# Mutating a minibinder against a SprT-like domain-containing protein

This site posed the problem of recognizing a surface crowded with arginines and histidines, interspersed with exposed backbone and hydrophobic side chains. Polar groups give up water when they are buried, so a binder has to offer them suitable partners in return. The target was a SprT-like domain-containing protein from an unclassified member of the Parcubacteria group.

Target sequence: MGEKIQREHIDTHHEALTVILFDCACEALGLEGYTCRSLRRKSPRGTVLRSYRLGYINLRKKVVTLEMYTYKERRPRSYPALLRTISHELAHVQRPPYRQFFKGRWINRIHYPEFYQQVKQNIVIFKQHPVLQPHFEN

Starting 65-residue minibinder: MTEAELKERARAALRRQGLNPDDYVNLTVTRFTDDDGEEYYEVDADTVGDVPPDDVWLAMGLNDQ

Predicted structure:
């Protein structure tokens, strides 16, 4: 007999705060026109997921989708964890993908050294922002 | 776990997302702990050829079968 299937409870306060923090993060980085949405599972059943996405960005639509809850227990993710995810996704705007011809084929560079450096720089900026700074764990 | 084993698990994670692992290169796998204390791996990748430069940033469990 399988485990009882649990329906995940949406924490509207947590999601509203996450959107506010996202908007502050965009302002802190000088990025305009981006919106944030919570990742929704179409059919969350009682089985343990083997892999999942933490976030992604649609650069054309300017929409960031965030996993706002933890993997197994589906509890609200901490705001330092969310801001790291937000930094990662917004760094794709600041350090966009580029094409490189390498060893006879084209490679789309997406996650390159300057991208990761930008993620770190964004976190430094957030830690100095009056709204975002209190949410970081040092 | 060896680098080769981590790479193969990352390729399997791509397949579970409906992606062809041969379309991805420069796989970077990093270990993290979530807010519930669960350890997991994050996988980043680049794409080749005409594959769109989609953001591939996945999480996979340590004991993925």
């Amino acid at each position: 007999m399988g485990e009882k299937i649990q329906r995940e409870h949406i924490d509207t306060h947590h999601e509203a705060l996450t959107v506010i923090l996202f908007d502050c993060a965009c302002e802190a980085l000088g990025l305009e026109g981006y919106t944030c949405r919570s990742l929704r599972r179409k059919s969350p059943r009682g089985t343990v997921l083997r892999s999942y996405r933490l976030g992604y960005i649609n650069l054309r639509k300017k929409v960031v989708t965030l996993e706002m809850y933890t993997y197994k227990e589906r509890r609200p993710r901490s705001y330092p964890a969310l801001l790291r995810t937000i930094s990662h996704e917004l760094a794709h705007v600041q350090r966009p993908p580029y094409r490189q011809f390498f060893k006879g084929r084209w490679i789309n560079r997406i996650h390159y050294p300057e991208f990761y450096q930008q993620v770190k720089q964004n976190i430094v900026i957030f830690k100095q922002h009056p709204v975002l700074q209190p949410h970081f764990e040092n | 776990m060896t680098e080769a084993e981590l790479k193969e698990r990352a390729r399997a994670a791509l397949r579970r997302q409906g992606l062809n692992p041969d379309d991805y290169v420069n796989l970077t796998v990093t270990r993290f702990t979530d807010d519930d204390g669960e350890e997991y791996y994050e996988v980043d990748a680049d794409t080749v050829g005409d594959v769109p430069p989609d953001d591939v940033w996945l999480a996979m469990g340590l004991n993925d079968q």

All structures and outcomes here were computed rather than measured, and real binding may differ. Each mutant was made from, and compared with, the best design so far, called the incumbent. Mutated positions always belong to the binder.

## Aspartate 54 to glutamate, glycine 61 to glutamate

Compared with the starting design, this mutant was predicted to preserve affinity. Position 54 stayed at the fringe of the interface. Glu61 kept glycine's backbone hydrogen bond to target Arg50 and also leaned against that residue, while binder Gln65 lost its bond to it. Neither mutation was kept.

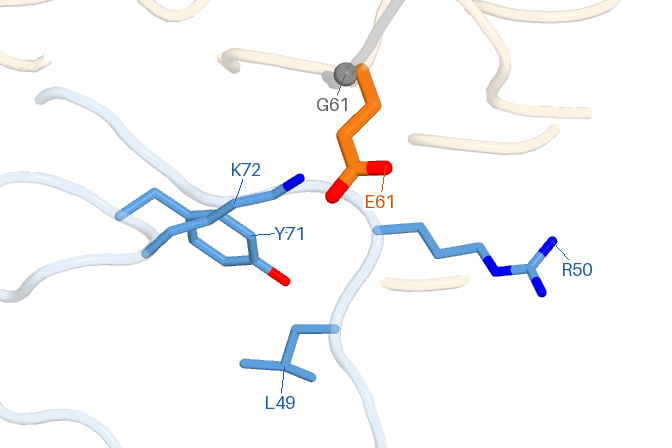
Glycine 61 to glutamate, with the old residue gray, the new one orange, and target Leu49, Arg50, Tyr71 and Lys72 blue. Each close-up shows one of several predicted models, with close polar atoms joined by dashes; a bond that most other predictions lack is treated as absent in the text.

## Aspartate 44 to histidine, alanine 45 to glutamine

The computed verdict on this pair was neutral. His44 retained the hydrogen bond to target Tyr116 and added contact with His88. Position 45 still bonded to target His111 through its backbone, which may explain why glutamine was tolerated. The incumbent stayed.

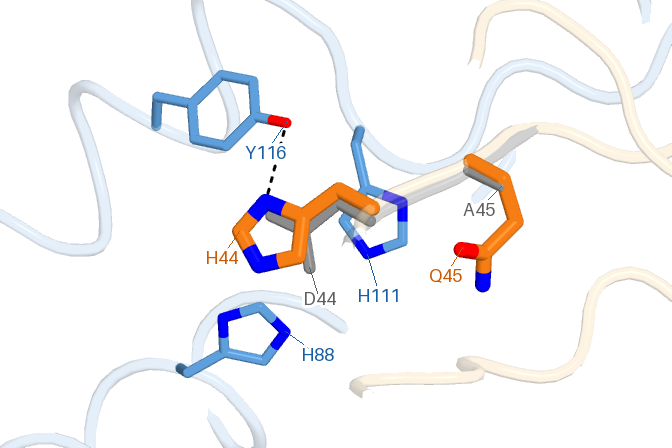
Aspartate 44 to histidine and alanine 45 to glutamine, with target His88, His111 and Tyr116.

## Arginine 16 to glutamate, glutamine 65 to arginine

These mutations were a predicted gain for binding. Arg16, in the first helix, had held a positive charge beside target Arg50. Glu16 instead lay against target Leu49 and Arg50, hydrogen-bonding to the backbone of Arg50 and Ser51 and to the serine hydroxyl. Terminal Arg65 made no lasting contact, so exchanging repulsion for hydrogen bonds seemed the likelier cause, although the mutations were not separated. This mutant became the incumbent.

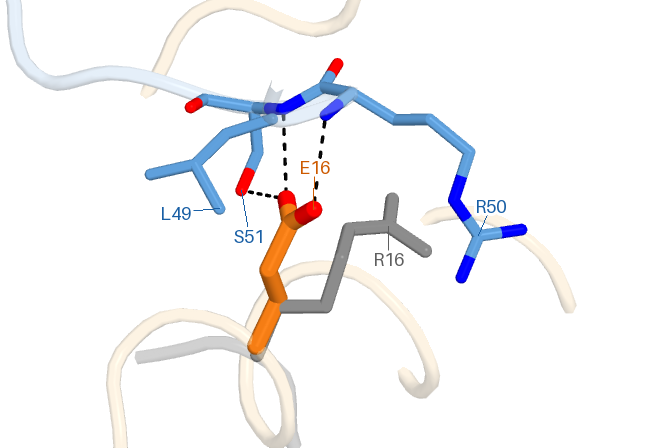
Arginine 16 to glutamate, with target Leu49, Arg50 and Ser51.

## Tryptophan 57 to glutamine, leucine 58 to lysine

For this mutant, modelled binding deteriorated sharply. In the incumbent, Trp57 only grazed the target and Leu58 had no stable contact. Gln57 met target Arg53 and Lys58 found no partner, but the binder shifted and its Glu16 lost contacts with target Leu49 and Arg50. The local contacts did not explain that shift. The pair was discarded.

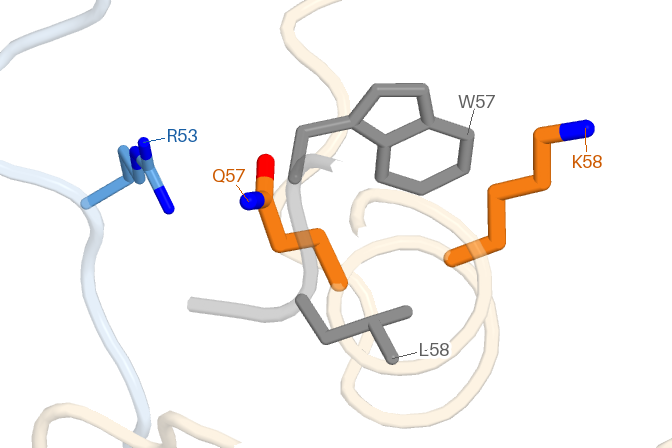
Tryptophan 57 to glutamine and leucine 58 to lysine near target Arg53, with the old binder overlaid on the new pose.

## Glutamate 16 to asparagine, phenylalanine 32 to leucine

Predicted binding after these mutations was reduced. Shorter, uncharged Asn16 still bonded to target Ser51 but no longer reached Leu49 or Arg50. In the first strand, Leu32 lost the contact the aromatic ring had made with target Arg84. Either loss could have mattered, and the incumbent stood.

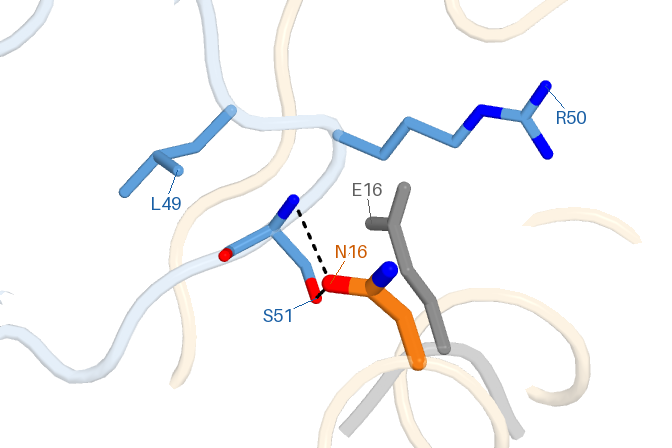
Glutamate 16 to asparagine, with target Leu49, Arg50 and Ser51.

## Glutamate 16 to isoleucine, aspartate 46 to arginine

Against the incumbent, this pair was predicted to reduce affinity greatly. The Ile16 side chain could not hydrogen-bond. Asp46, in the third strand, had formed a salt bridge with target Arg109 and bonded to the backbone of Ile110 and His111. Arginine forfeited those bonds and put like charges together. Two polar anchors had probably been damaged at once, and neither mutation was retained.

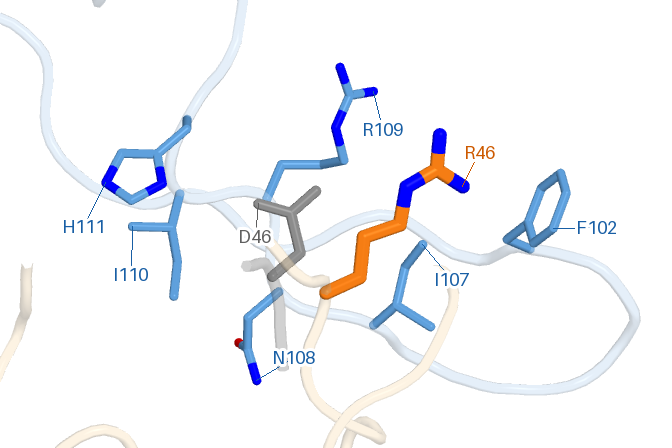
Aspartate 46 to arginine, with target residues including Ile107, Arg109, Ile110 and His111.

## Glutamate 38 to tyrosine, leucine 62 to histidine

The modelled verdict here was neutral. Tyr38, in the second strand, gave up a salt bridge with target Lys72 but rested against both Tyr71 and Lys72, perhaps an even trade. Loop position 62 went from marginal contact to none that lasted. The incumbent remained.

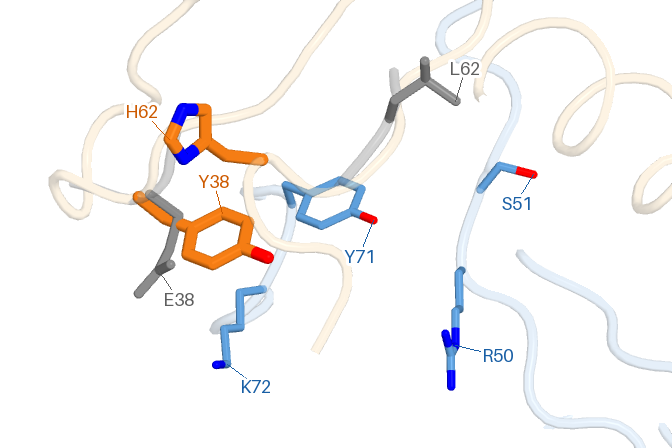
Glutamate 38 to tyrosine and leucine 62 to histidine, with target Arg50, Ser51, Tyr71 and Lys72.

## Glutamate 16 to glycine, phenylalanine 32 to glutamine

This combination was a predicted loss for binding. Glycine had no side chain to engage target Leu49, Arg50 and Ser51, and it may also have loosened the helix. Gln32 did not replace the ring's contact with target Arg84. Both mutations were dropped.

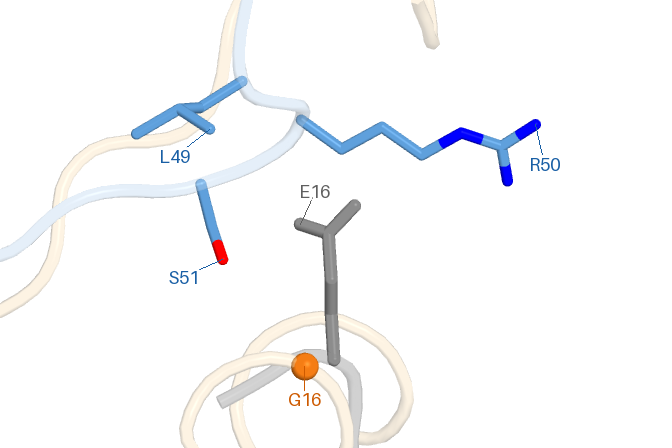
Glutamate 16 to glycine, with target Leu49, Arg50 and Ser51.

## Aspartate 44 to tyrosine, alanine 45 to histidine

For this mutant, computed binding deteriorated severely. Tyr44 touched target His88, His111 and Tyr116 but lacked the hydrogen bond to Tyr116, and His45 lost the backbone bond to target His111. The binder also moved. Histidine and glutamine had earlier preserved both bonds, so this bulkier pair plausibly fitted too poorly to make them. It was rejected.

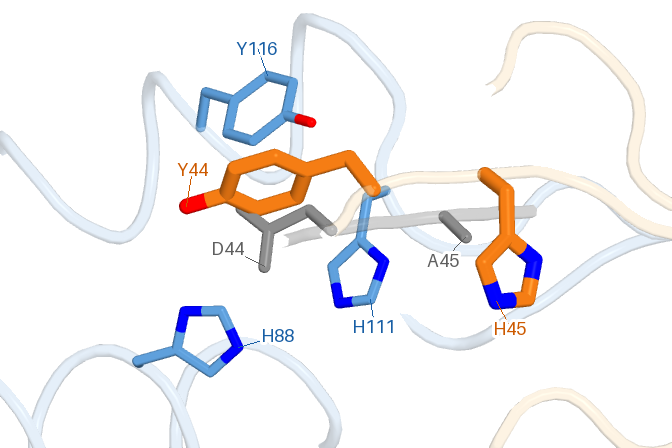
Aspartate 44 to tyrosine and alanine 45 to histidine, with target His88, His111 and Tyr116.

## Alanine 45 to valine, alanine 59 to tyrosine

Predicted binding after these mutations was essentially unchanged. Val45 kept the backbone bond to target His111. Tyr59, in the fourth strand, reached target Leu54, Thr85 and His88, but binder Glu16 lost some contacts, possibly offsetting that addition. The incumbent held.

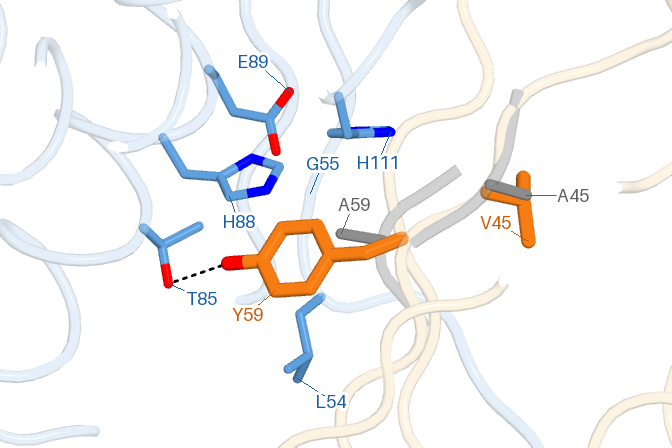
Alanine 59 to tyrosine and alanine 45 to valine, with target residues including Leu54, Thr85, His88 and His111.

## Tryptophan 57 to proline, glycine 61 to phenylalanine

Relative to the incumbent, this mutant was expected to preserve affinity. Pro57, like the tryptophan, made only glancing contact. Phe61 lost glycine's backbone bond, which in this incumbent went to target Tyr52, while binder Asp44 gained a bond to target His88. Neither mutation was carried forward.

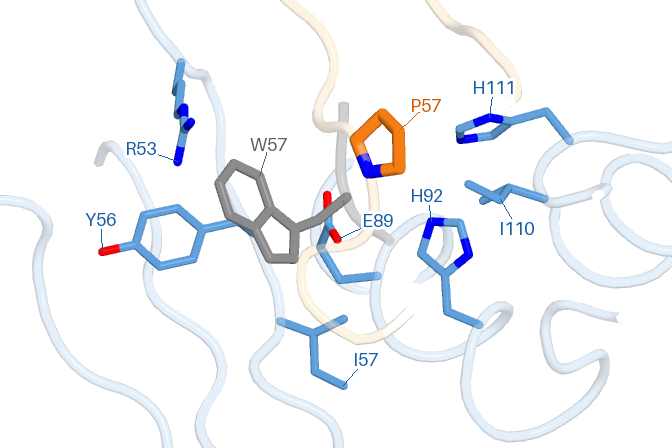
Tryptophan 57 to proline, with target residues including Arg53, Glu89 and His111.

## Glutamate 42 to leucine, glycine 49 to aspartate

The prediction for this pair came out neutral. Leu42 stayed against target Leu54 but lost the salt bridge to Arg84. Loop residue Asp49 kept the backbone pairing with target Trp106 and exchanged backbone bonds to Arg99 and Asn108 for a salt bridge with Arg99. The effects may have cancelled, and the incumbent stayed.

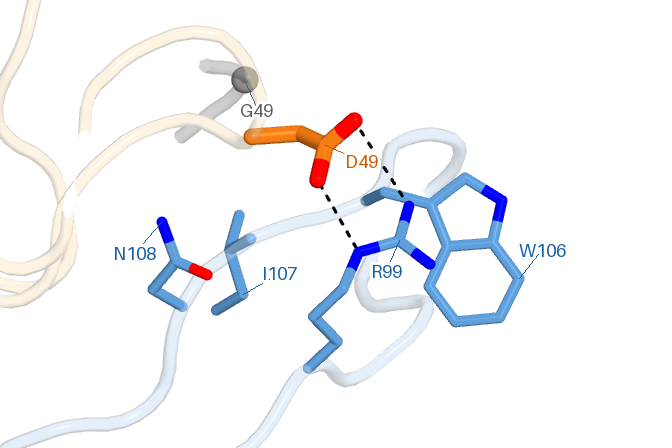
Glycine 49 to aspartate, with target Arg99, Trp106, Ile107 and Asn108.

## Glutamate 16 to lysine, tyrosine 40 to glycine

These mutations were a loss for modelled binding. Lys16 gave up glutamate's hydrogen bonds and returned a positive charge to the neighborhood of target Arg50. Gly40 removed the tyrosine's contact with target Leu54 and its bond to Arg84. Both could have contributed, and both were discarded.

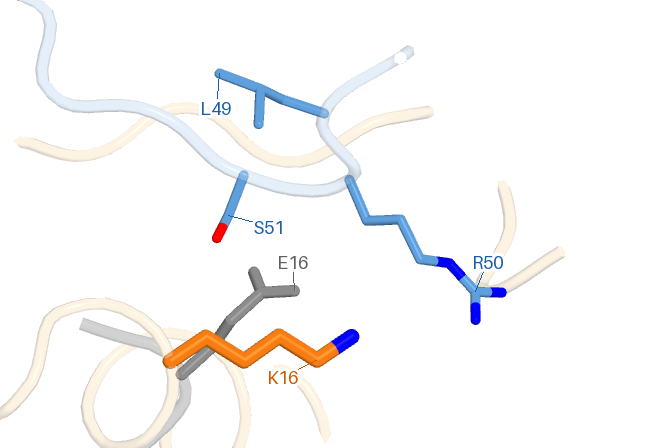
Glutamate 16 to lysine, with target Leu49, Arg50 and Ser51.

## Phenylalanine 32 to alanine, aspartate 54 to glutamate

For this mutant, predicted binding persisted about unchanged. Ala32 lost contact with target Arg84, while the longer Glu54 formed a salt bridge with target Arg53. Unless that bridge masked a cost, the ring was dispensable, which pointed toward position 16 in the earlier losses involving Phe32. The incumbent was retained.

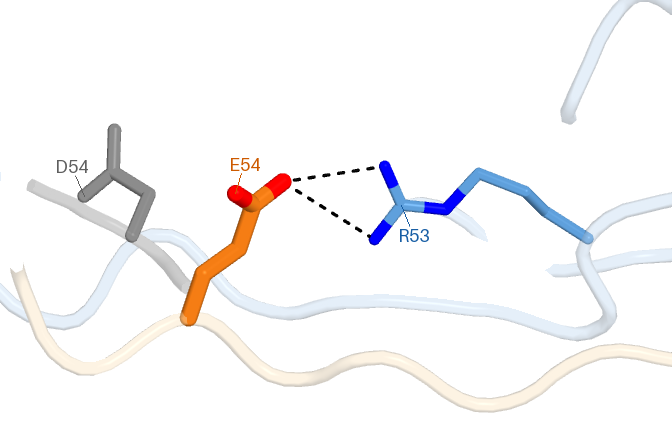
Aspartate 54 to glutamate near target Arg53, with the old binder overlaid on the new pose.

## Glutamine 17 to leucine, glutamate 42 to asparagine

Computed binding after these mutations was about the same. Leu17 lost its hydrogen bonds to target Ser51, and Asn42 lost the salt bridge to target Arg84. Those bonds were apparently expendable, or new contacts from binder Phe32 and Tyr40 compensated. Neither mutation was adopted.

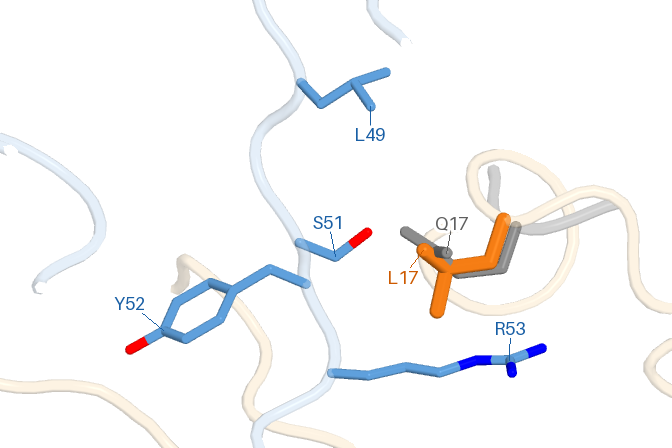
Glutamine 17 to leucine, with target Leu49, Ser51, Tyr52 and Arg53.

## Tryptophan 57 to phenylalanine, glycine 61 to tyrosine

Compared with the incumbent, this pair was predicted to enhance affinity. Where tryptophan had only skimmed the surface, Phe57 settled against target Leu54, Thr85 and His88 and paired its backbone with Leu54. Tyr61 lay against target Tyr71, and its backbone bond moved from target Tyr52 to Arg50. The rings may have seated this segment better along the target's strand, though neither was tested alone. Both were kept.

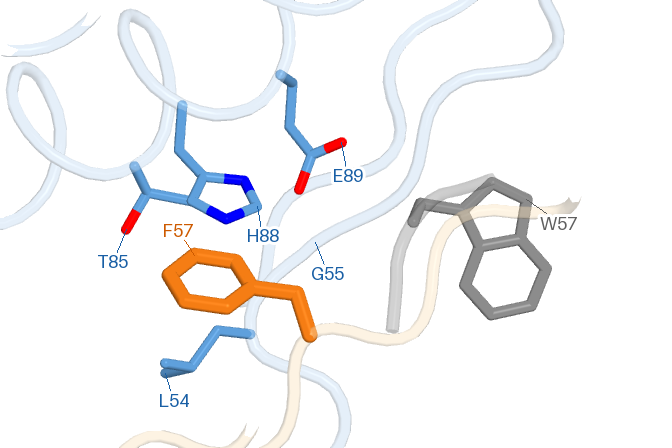
Tryptophan 57 to phenylalanine near target Leu54, Thr85 and His88, with the old binder overlaid on the new pose.

## The resulting design

The best design combined arginine 16 to glutamate, tryptophan 57 to phenylalanine, glycine 61 to tyrosine and glutamine 65 to arginine. Its predicted binding was far better than the start's, and its interface was modelled with confidence.

Final sequence: MTEAELKERARAALREQGLNPDDYVNLTVTRFTDDDGEEYYEVDADTVGDVPPDDVFLAMYLNDR

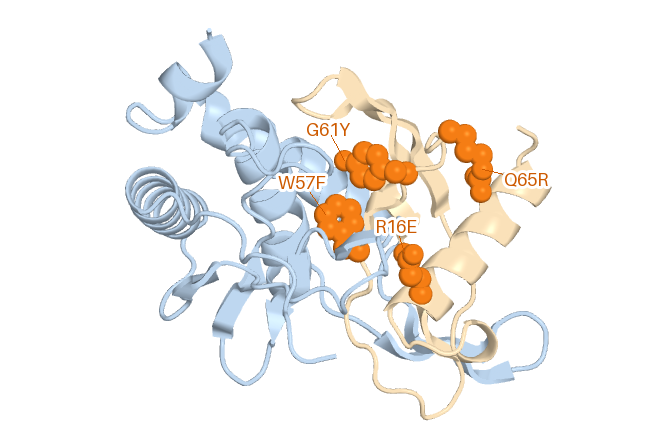
The final complex, with the target pale blue, the binder pale orange and the mutated side chains as orange spheres.

## What this target wanted from a binder

The predictions favored glutamate at binder position 16, bonding to target Arg50 and Ser51. Every mutant that replaced it fared worse, although each carried a second mutation. They also favored keeping Asp46 opposite target Arg109, a side chain at 44 that could bond to target Tyr116 (aspartate or histidine), and a residue at 45 that preserved the backbone bond to target His111.

Phenylalanine at 57 with tyrosine at 61 was the preferred pairing, adding aromatic contact alongside backbone hydrogen bonds. Binder positions 17, 38, 42 and 54 appeared more forgiving. The predictions argued against positive charges facing target Arg50 or Arg109, against tyrosine with histidine at 44 and 45, and against glutamine with lysine at 57 and 58.